A helical minibinder against Cas5p

This site on the type I-PGING CRISPR-associated protein Cas5p, from Prevotellaceae, mixes aromatic and aliphatic side chains with charged groups and exposed backbone, spread over strands and loops. A binder has to cover the nonpolar surface without stranding the polar groups beside it, which need either water or a hydrogen-bonding partner. Every structure and binding outcome here comes from computation rather than experiment.

Target sequence: MNETKIDLSILRKMPELDKRVVLAVRPLAPLSMVDELPGSFYKTLKHPSKKMICGLFENMLGWHFDKKMRLEIFKDMVKVRKKLNVKLEKEEFVRGSTYLPLLMDYFDISGKISLKEFKSMFNYSDLWNRGYRRSDSNKHLNGCRNIDVSLVAERYNLFSKWNDLPRKESEPKKDEWFKNNIGKIPCFYTSPTPREYIYLDAIMEIPITMDRMLAEQLLPIIKISNNCYLGNSEGWVNVEFKKEEI

Starting binder, 73 residues: GLLRRYWWRFERTAEKSGVSERNKERLRRWWWEHYQLLRWILETTGDEELVREQYRWRWWIFEMIVENLRKLP

The binder meets the target mainly through helices 2 and 3. Each variant is made from the best design so far and compared with it, and mutations carry forward only where stated.

1. The binder is altered by R39H+Q54N+I65T, and its predicted grip loosens. On helix 3, the shorter Asn54 loses glutamine's hydrogen bond to target Tyr124, while Thr65 keeps target Trp236 but leaves Ala29. Position 39 on helix 2 makes no lasting contact either way. The pose shifts, and either helix 3 mutation could be responsible.

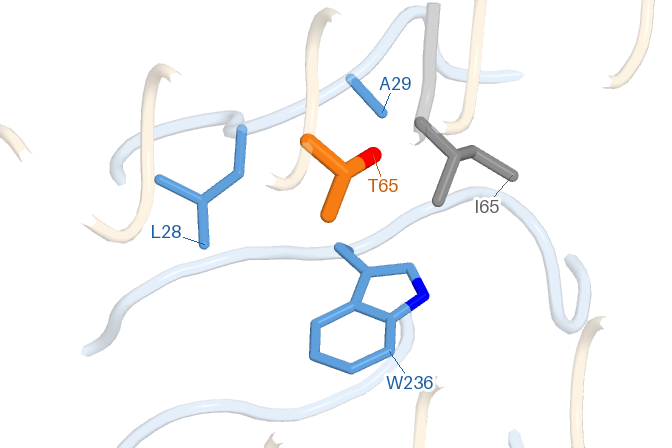
I65T, with the old side chain in gray, the new one in orange, and target Leu28, Ala29 and Trp236 in blue. Only one of the repeated predictions is pictured each time, with dashes for its possible hydrogen bonds; the text counts only contacts that most of the models share.

2. By the model's reckoning, the R26Q variant is a stronger binder than the starting design. In a shifted pose, Gln26 on helix 2 keeps arginine's hydrogen bond to the backbone of target Asn227 and its contact with Trp236. A shorter, neutral amide may do this job at less cost in lost mobility and hydration. R26Q carries forward.

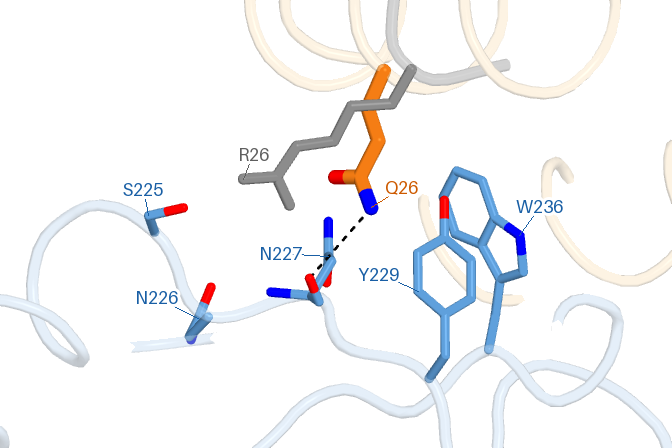
R26Q beside target Asn227 and Trp236.

3. With Q26Y+L37R+D47E applied, binding is expected to be greatly reduced. Tyr26 hydrogen-bonds to target Ser225 in place of the Asn227 backbone. Farther along helix 2, Leu37 only grazes target Phe188, whereas Arg37 brings a charged side chain against Trp128. Binder loop position 47 stays clear of the target. The lost backbone bond and the new charge are both plausible costs.

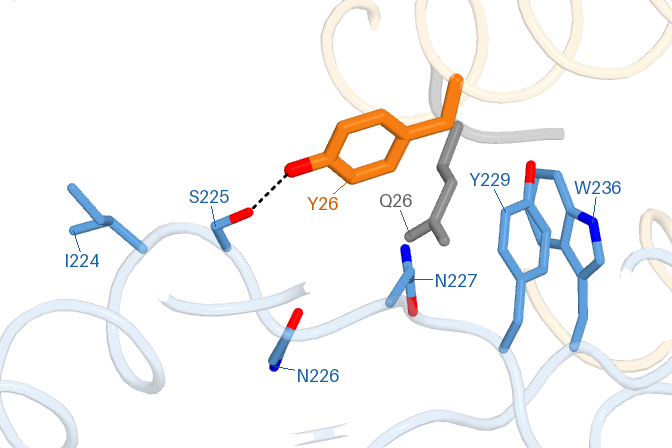
Q26Y beside target Ser225, Asn227 and Trp236.

4. If you make W30V+T45D+L50Y, predicted binding drops sharply. The variant cannot be placed reliably, so its contacts are unknown. Beforehand, Trp30 on helix 2 lies against target Tyr229 and Trp236 and hydrogen-bonds to the Ser233 backbone, a combination beyond valine's small, nonpolar side chain. That makes W30V the leading suspect, since binder Thr45 has no stable contact and Leu50 only brushes target Leu127.

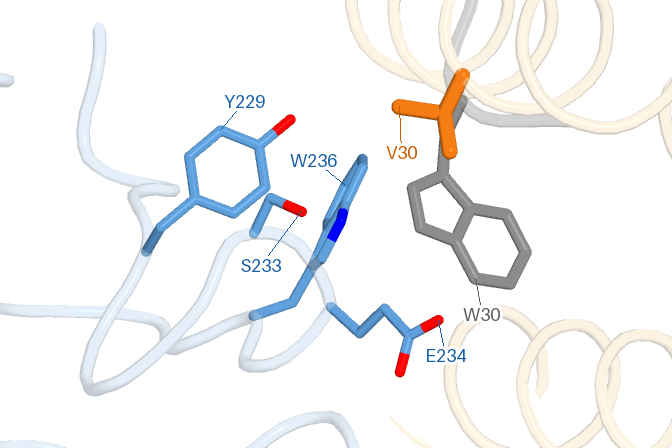
W30V with target Tyr229, Ser233 and Trp236.

5. In the R58W+I65F+L72E variant, the modelled association is far weaker, and no trustworthy pose emerges. The mutations remove Arg58's salt bridge from helix 3 to target Asp126, enlarge the side chain that fits against target Ala29 and Trp236, and put a charge on the loop residue lying along target Arg26 and Asn238. Any of these could contribute.

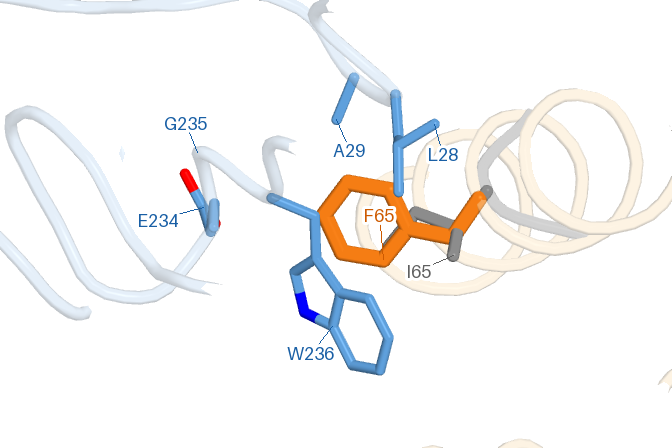
I65F laid onto the earlier design's pose, near target Leu28, Ala29 and Trp236.

6. The binder is altered by T44Y+E53I+L72N, and its computed grip stays about as it was. Tyr44 on helix 2 gains contact with target Phe188, Ile53 on helix 3 remains peripheral, and Asn72 hydrogen-bonds to target Arg26. As the pose shifts, however, binder Leu27 leaves target Trp236 and binder Trp30 loses its bond to target Ser233. Gains and losses appear to cancel, and the mutations are not kept.

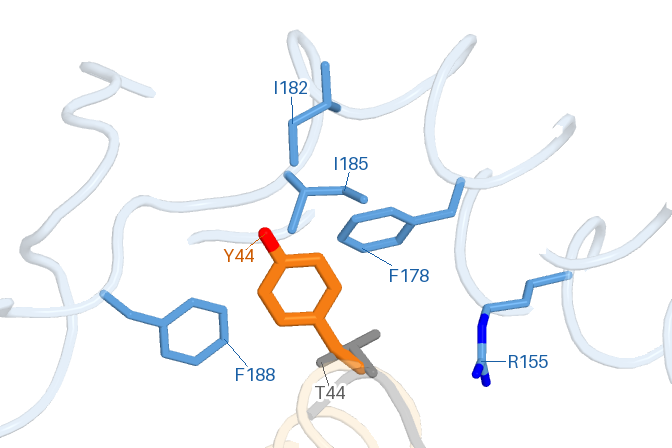
T44Y near target Phe178, Ile185 and Phe188, with the old binder laid onto the new pose.

7. The model rates the E21P+L37Q+I65R variant a much weaker binder than the best design so far. There is no dependable complex to inspect. Arg65 would bring a long, charged side chain to where isoleucine meets target Ala29 and Trp236. On helix 2, Gln37 makes a nonpolar position polar, and Pro21 could disturb the backbone even though Glu21 has no regular partner on the target.

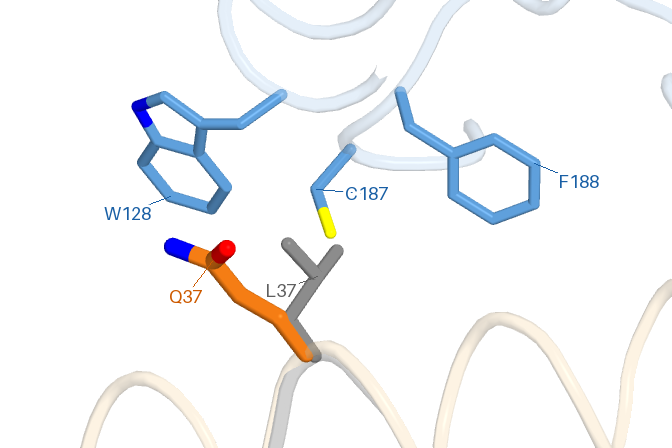
L37Q laid onto the earlier design's pose, near target Trp128, Cys187 and Phe188.

8. With L27F applied, predicted binding is reduced. Phenylalanine on helix 2 rests against target Trp236 just as leucine does, and binder Ile65 even gains contact with target Leu28. The contacts do not explain the decline, though a rigid ring may fit here less comfortably than a branched aliphatic chain.

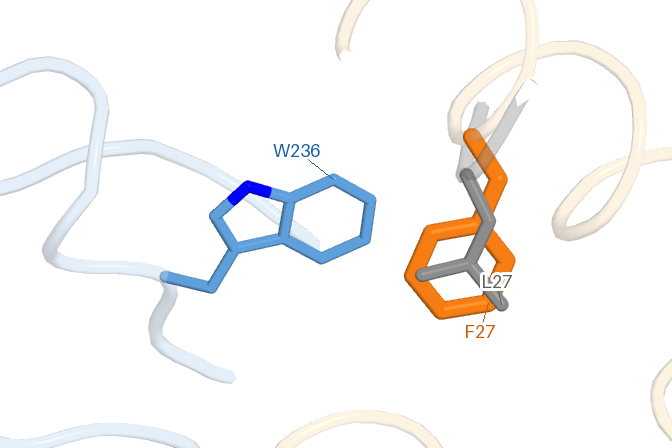
L27F beside target Trp236.

9. If you make E33R, computed binding stays roughly level. Glu33 on helix 2 has no persistent contact, and arginine only skims target Tyr229. Reversing the charge probably matters little because the position lies at the rim of the interface. The best design so far is unchanged.

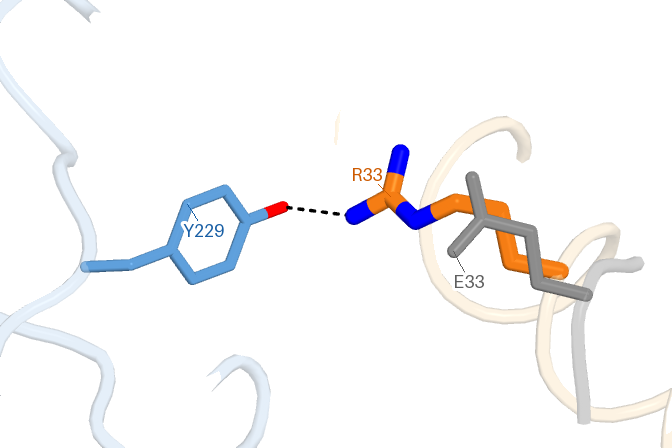
E33R beside target Tyr229.

10. In the D47Q+I65S+N68Y variant, the predicted association is much weaker, with no reliable placement on the target. Asn68 on helix 3 ordinarily hydrogen-bonds to the backbone of target Leu28, a geometry tyrosine is unlikely to reproduce. Serine at 65 offers little nonpolar surface to target Ala29 and Trp236. Both seem likelier causes than the mutation at 47, which sits off the interface.

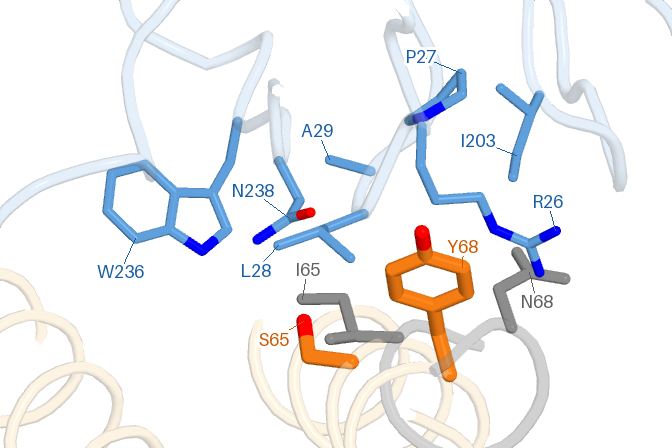
N68Y+I65S with target Leu28, Ala29 and Trp236.

11. The binder is altered by E33R+E53Q+I61L, and its modelled grip tightens. Leu61 on helix 3 keeps isoleucine's contact with target Pro30 and also reaches Glu234, perhaps because it branches farther from the backbone. Arg33 stays marginal, and Gln53 gives up a faint contact with target Tyr124. Since E33R alone changes little, the other mutations probably contribute, through better packing or less negative charge facing the target's acidic groups. All three carry forward.

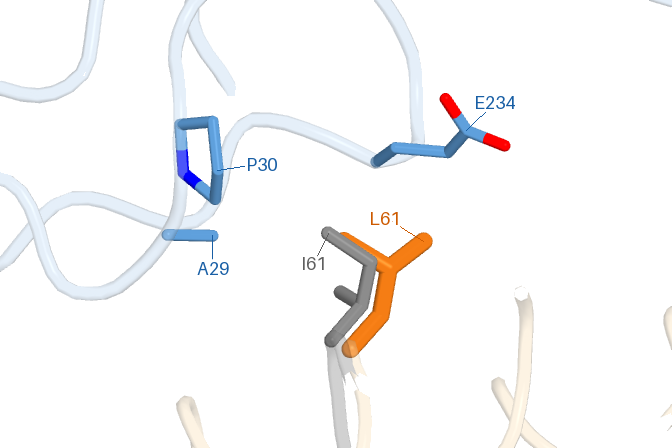
I61L beside target Ala29, Pro30 and Glu234.

12. By the model's reckoning, E25Q+Q26R+H34F gives a weaker binder than the best design so far. On helix 2, Arg26 bonds to the backbone of target Asn227, Phe34 gains target Trp128, and position 25 remains out of contact. But the pose shifts, and binder Trp30 trades target Tyr229, Ser233 and Trp236 for Glu234. That exchange may outweigh the gains, and the result agrees with the earlier preference for Gln26.

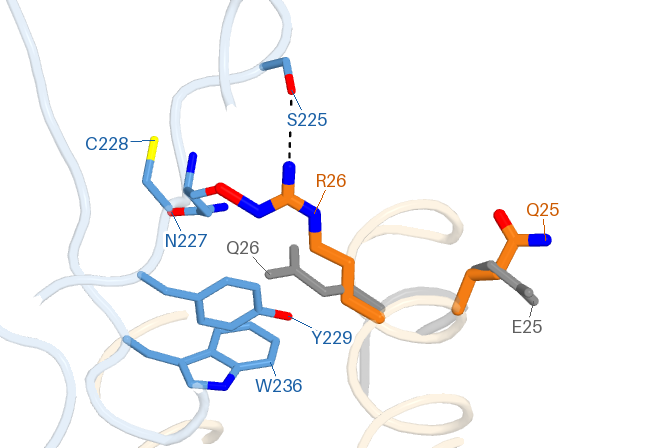
Q26R+E25Q near target Asn227, Tyr229 and Trp236, with the old binder laid onto the new pose.

13. With R22Q+N23P+Q54V applied, binding is expected to be enhanced. Position 22 moves its hydrogen bond from the backbone of target Ile224 to Ser225. Pro23 loses asparagine's bond to target Asn227, but sits early in helix 2, where proline is more easily accommodated. Val54 loses the bond to target Tyr124 while staying against Leu127, joined there by binder Leu50. Better nonpolar coverage may repay the lost bonds, although no mutation is isolated. All three carry forward.

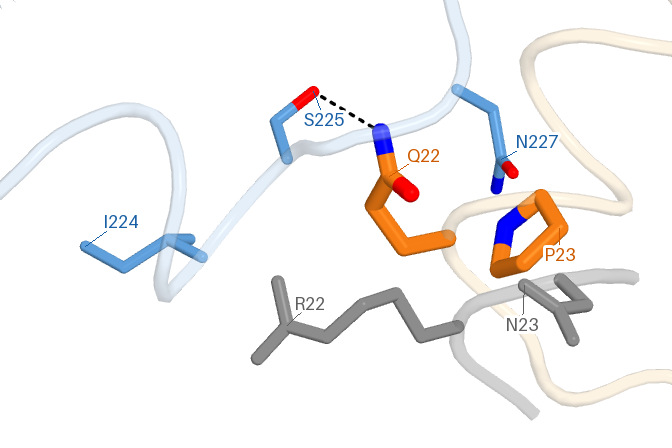
R22Q+N23P beside target Ile224, Ser225 and Asn227.

14. If you make W30Y+R33F+Q53I, predicted binding falls steeply. Tyr30 retains target Trp236 but loses Tyr229 and the Ser233 backbone bond, suggesting that tryptophan's broad ring and NH donor both matter. Phe33 has no settled contact. Ile53 meets target Leu127 as glutamine now does, but binder Val54 loses its hold on that residue, which may add to the cost.

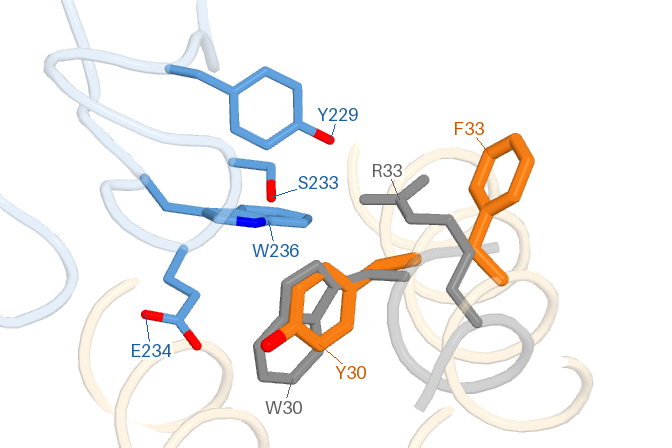
W30Y+R33F beside target Tyr229, Ser233 and Trp236.

15. In the L27F+L37Q+V54Q variant, the computed association is far weaker. Phe27, already unfavorable alone, stays on target Trp236, and Gln37 sets a polar side chain against target Trp128 in leucine's place. Gln54 hydrogen-bonds to target Asp126 while binder Arg58 loses its salt bridge there, so the two may compete for the carboxylate. Binder Ile41 also leaves target Phe188.

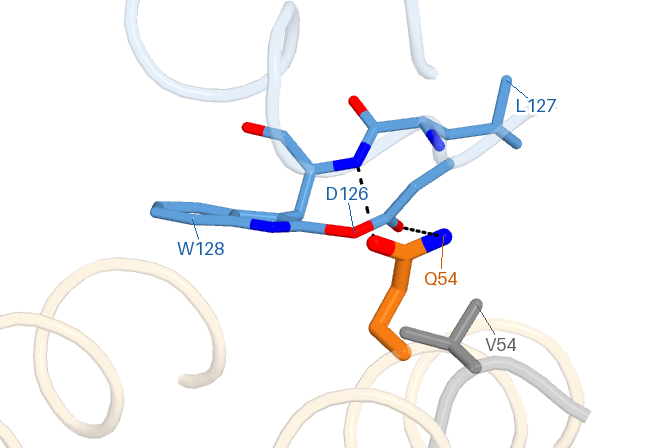
V54Q beside target Asp126, Leu127 and Trp128.

16. The binder is altered by P23I+L37S+R58K, and its predicted grip loosens greatly. Ser37 no longer reaches target Trp128, and Lys58 keeps the positive charge but not the salt bridge to target Asp126. Ile23, like proline, only grazes target Asn227. The pose shifts and the hydrogen bonds of binder Gln22 and Gln26 rearrange, plausibly because the shorter side chains at 37 and 58 give less support.

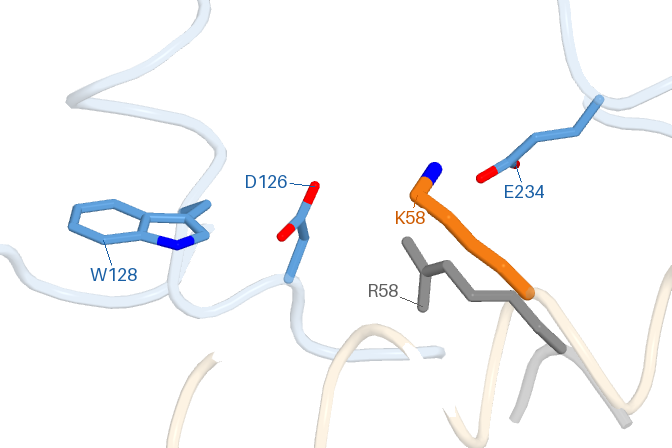
R58K beside target Asp126, Trp128 and Glu234.

17. The model rates the L72N variant a weaker binder than the best design so far. In the binder's terminal loop, asparagine exchanges leucine's packing against target Asn238 for a hydrogen bond and contact with target Arg26. Competition from water may make that bond a poor trade. In variant 6, the accompanying mutations or the different pose may mask this cost.

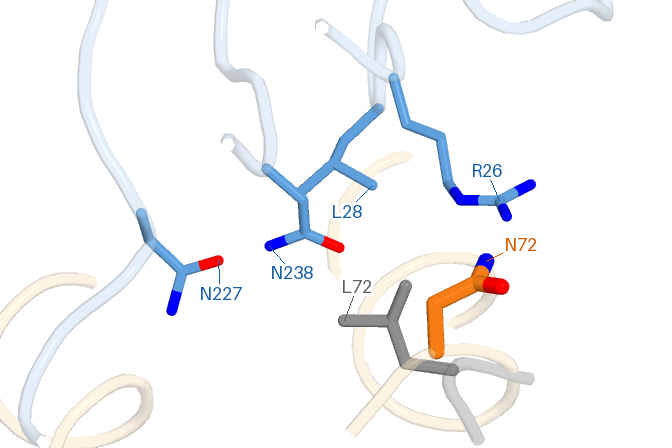
L72N beside target Arg26, Leu28 and Asn238.

The best design overall is variant 13, which carries R22Q+N23P+R26Q+E33R+E53Q+Q54V+I61L. It is predicted to bind far better than the starting design, and its interface is modelled with confidence.

Final sequence: GLLRRYWWRFERTAEKSGVSEQPKEQLRRWWWRHYQLLRWILETTGDEELVRQVYRWRWWLFEMIVENLRKLP

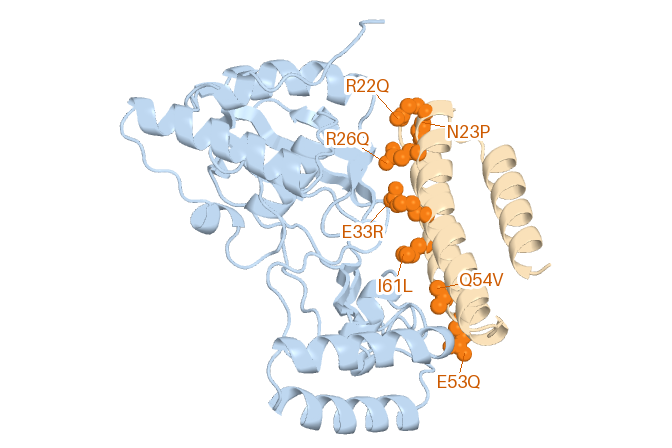
The whole final complex, with the target in pale blue, the binder in pale orange and the side chains that differ from the start as orange spheres.

The predictions favor a binder that surrounds target Trp236 with Gln26, Leu27, Trp30 and Ile65, with the glutamine and tryptophan also bonding to target backbone. Single mutations support glutamine over arginine at 26, leucine over phenylalanine at 27, and leucine over asparagine at 72. The other preferences are inferred from grouped mutations: leucine at 37 against target Trp128, valine at 54 against target Leu127, arginine at 58 for target Asp126, leucine at 61 over target Pro30, and Gln22 with Pro23 early in helix 2.

Binder Trp57, Trp60 and Met64 cover the target patch around Pro30, Phe122 and Tyr124, though their replacement is untested, and binder Asn68 supplies a compact amide for the backbone of target Leu28. The predictions argue for avoiding smaller residues at 30, polar ones at 37, polar or bulky ones at 65, and new peripheral contacts that come at the expense of Trp30's backbone bond or Arg58's salt bridge.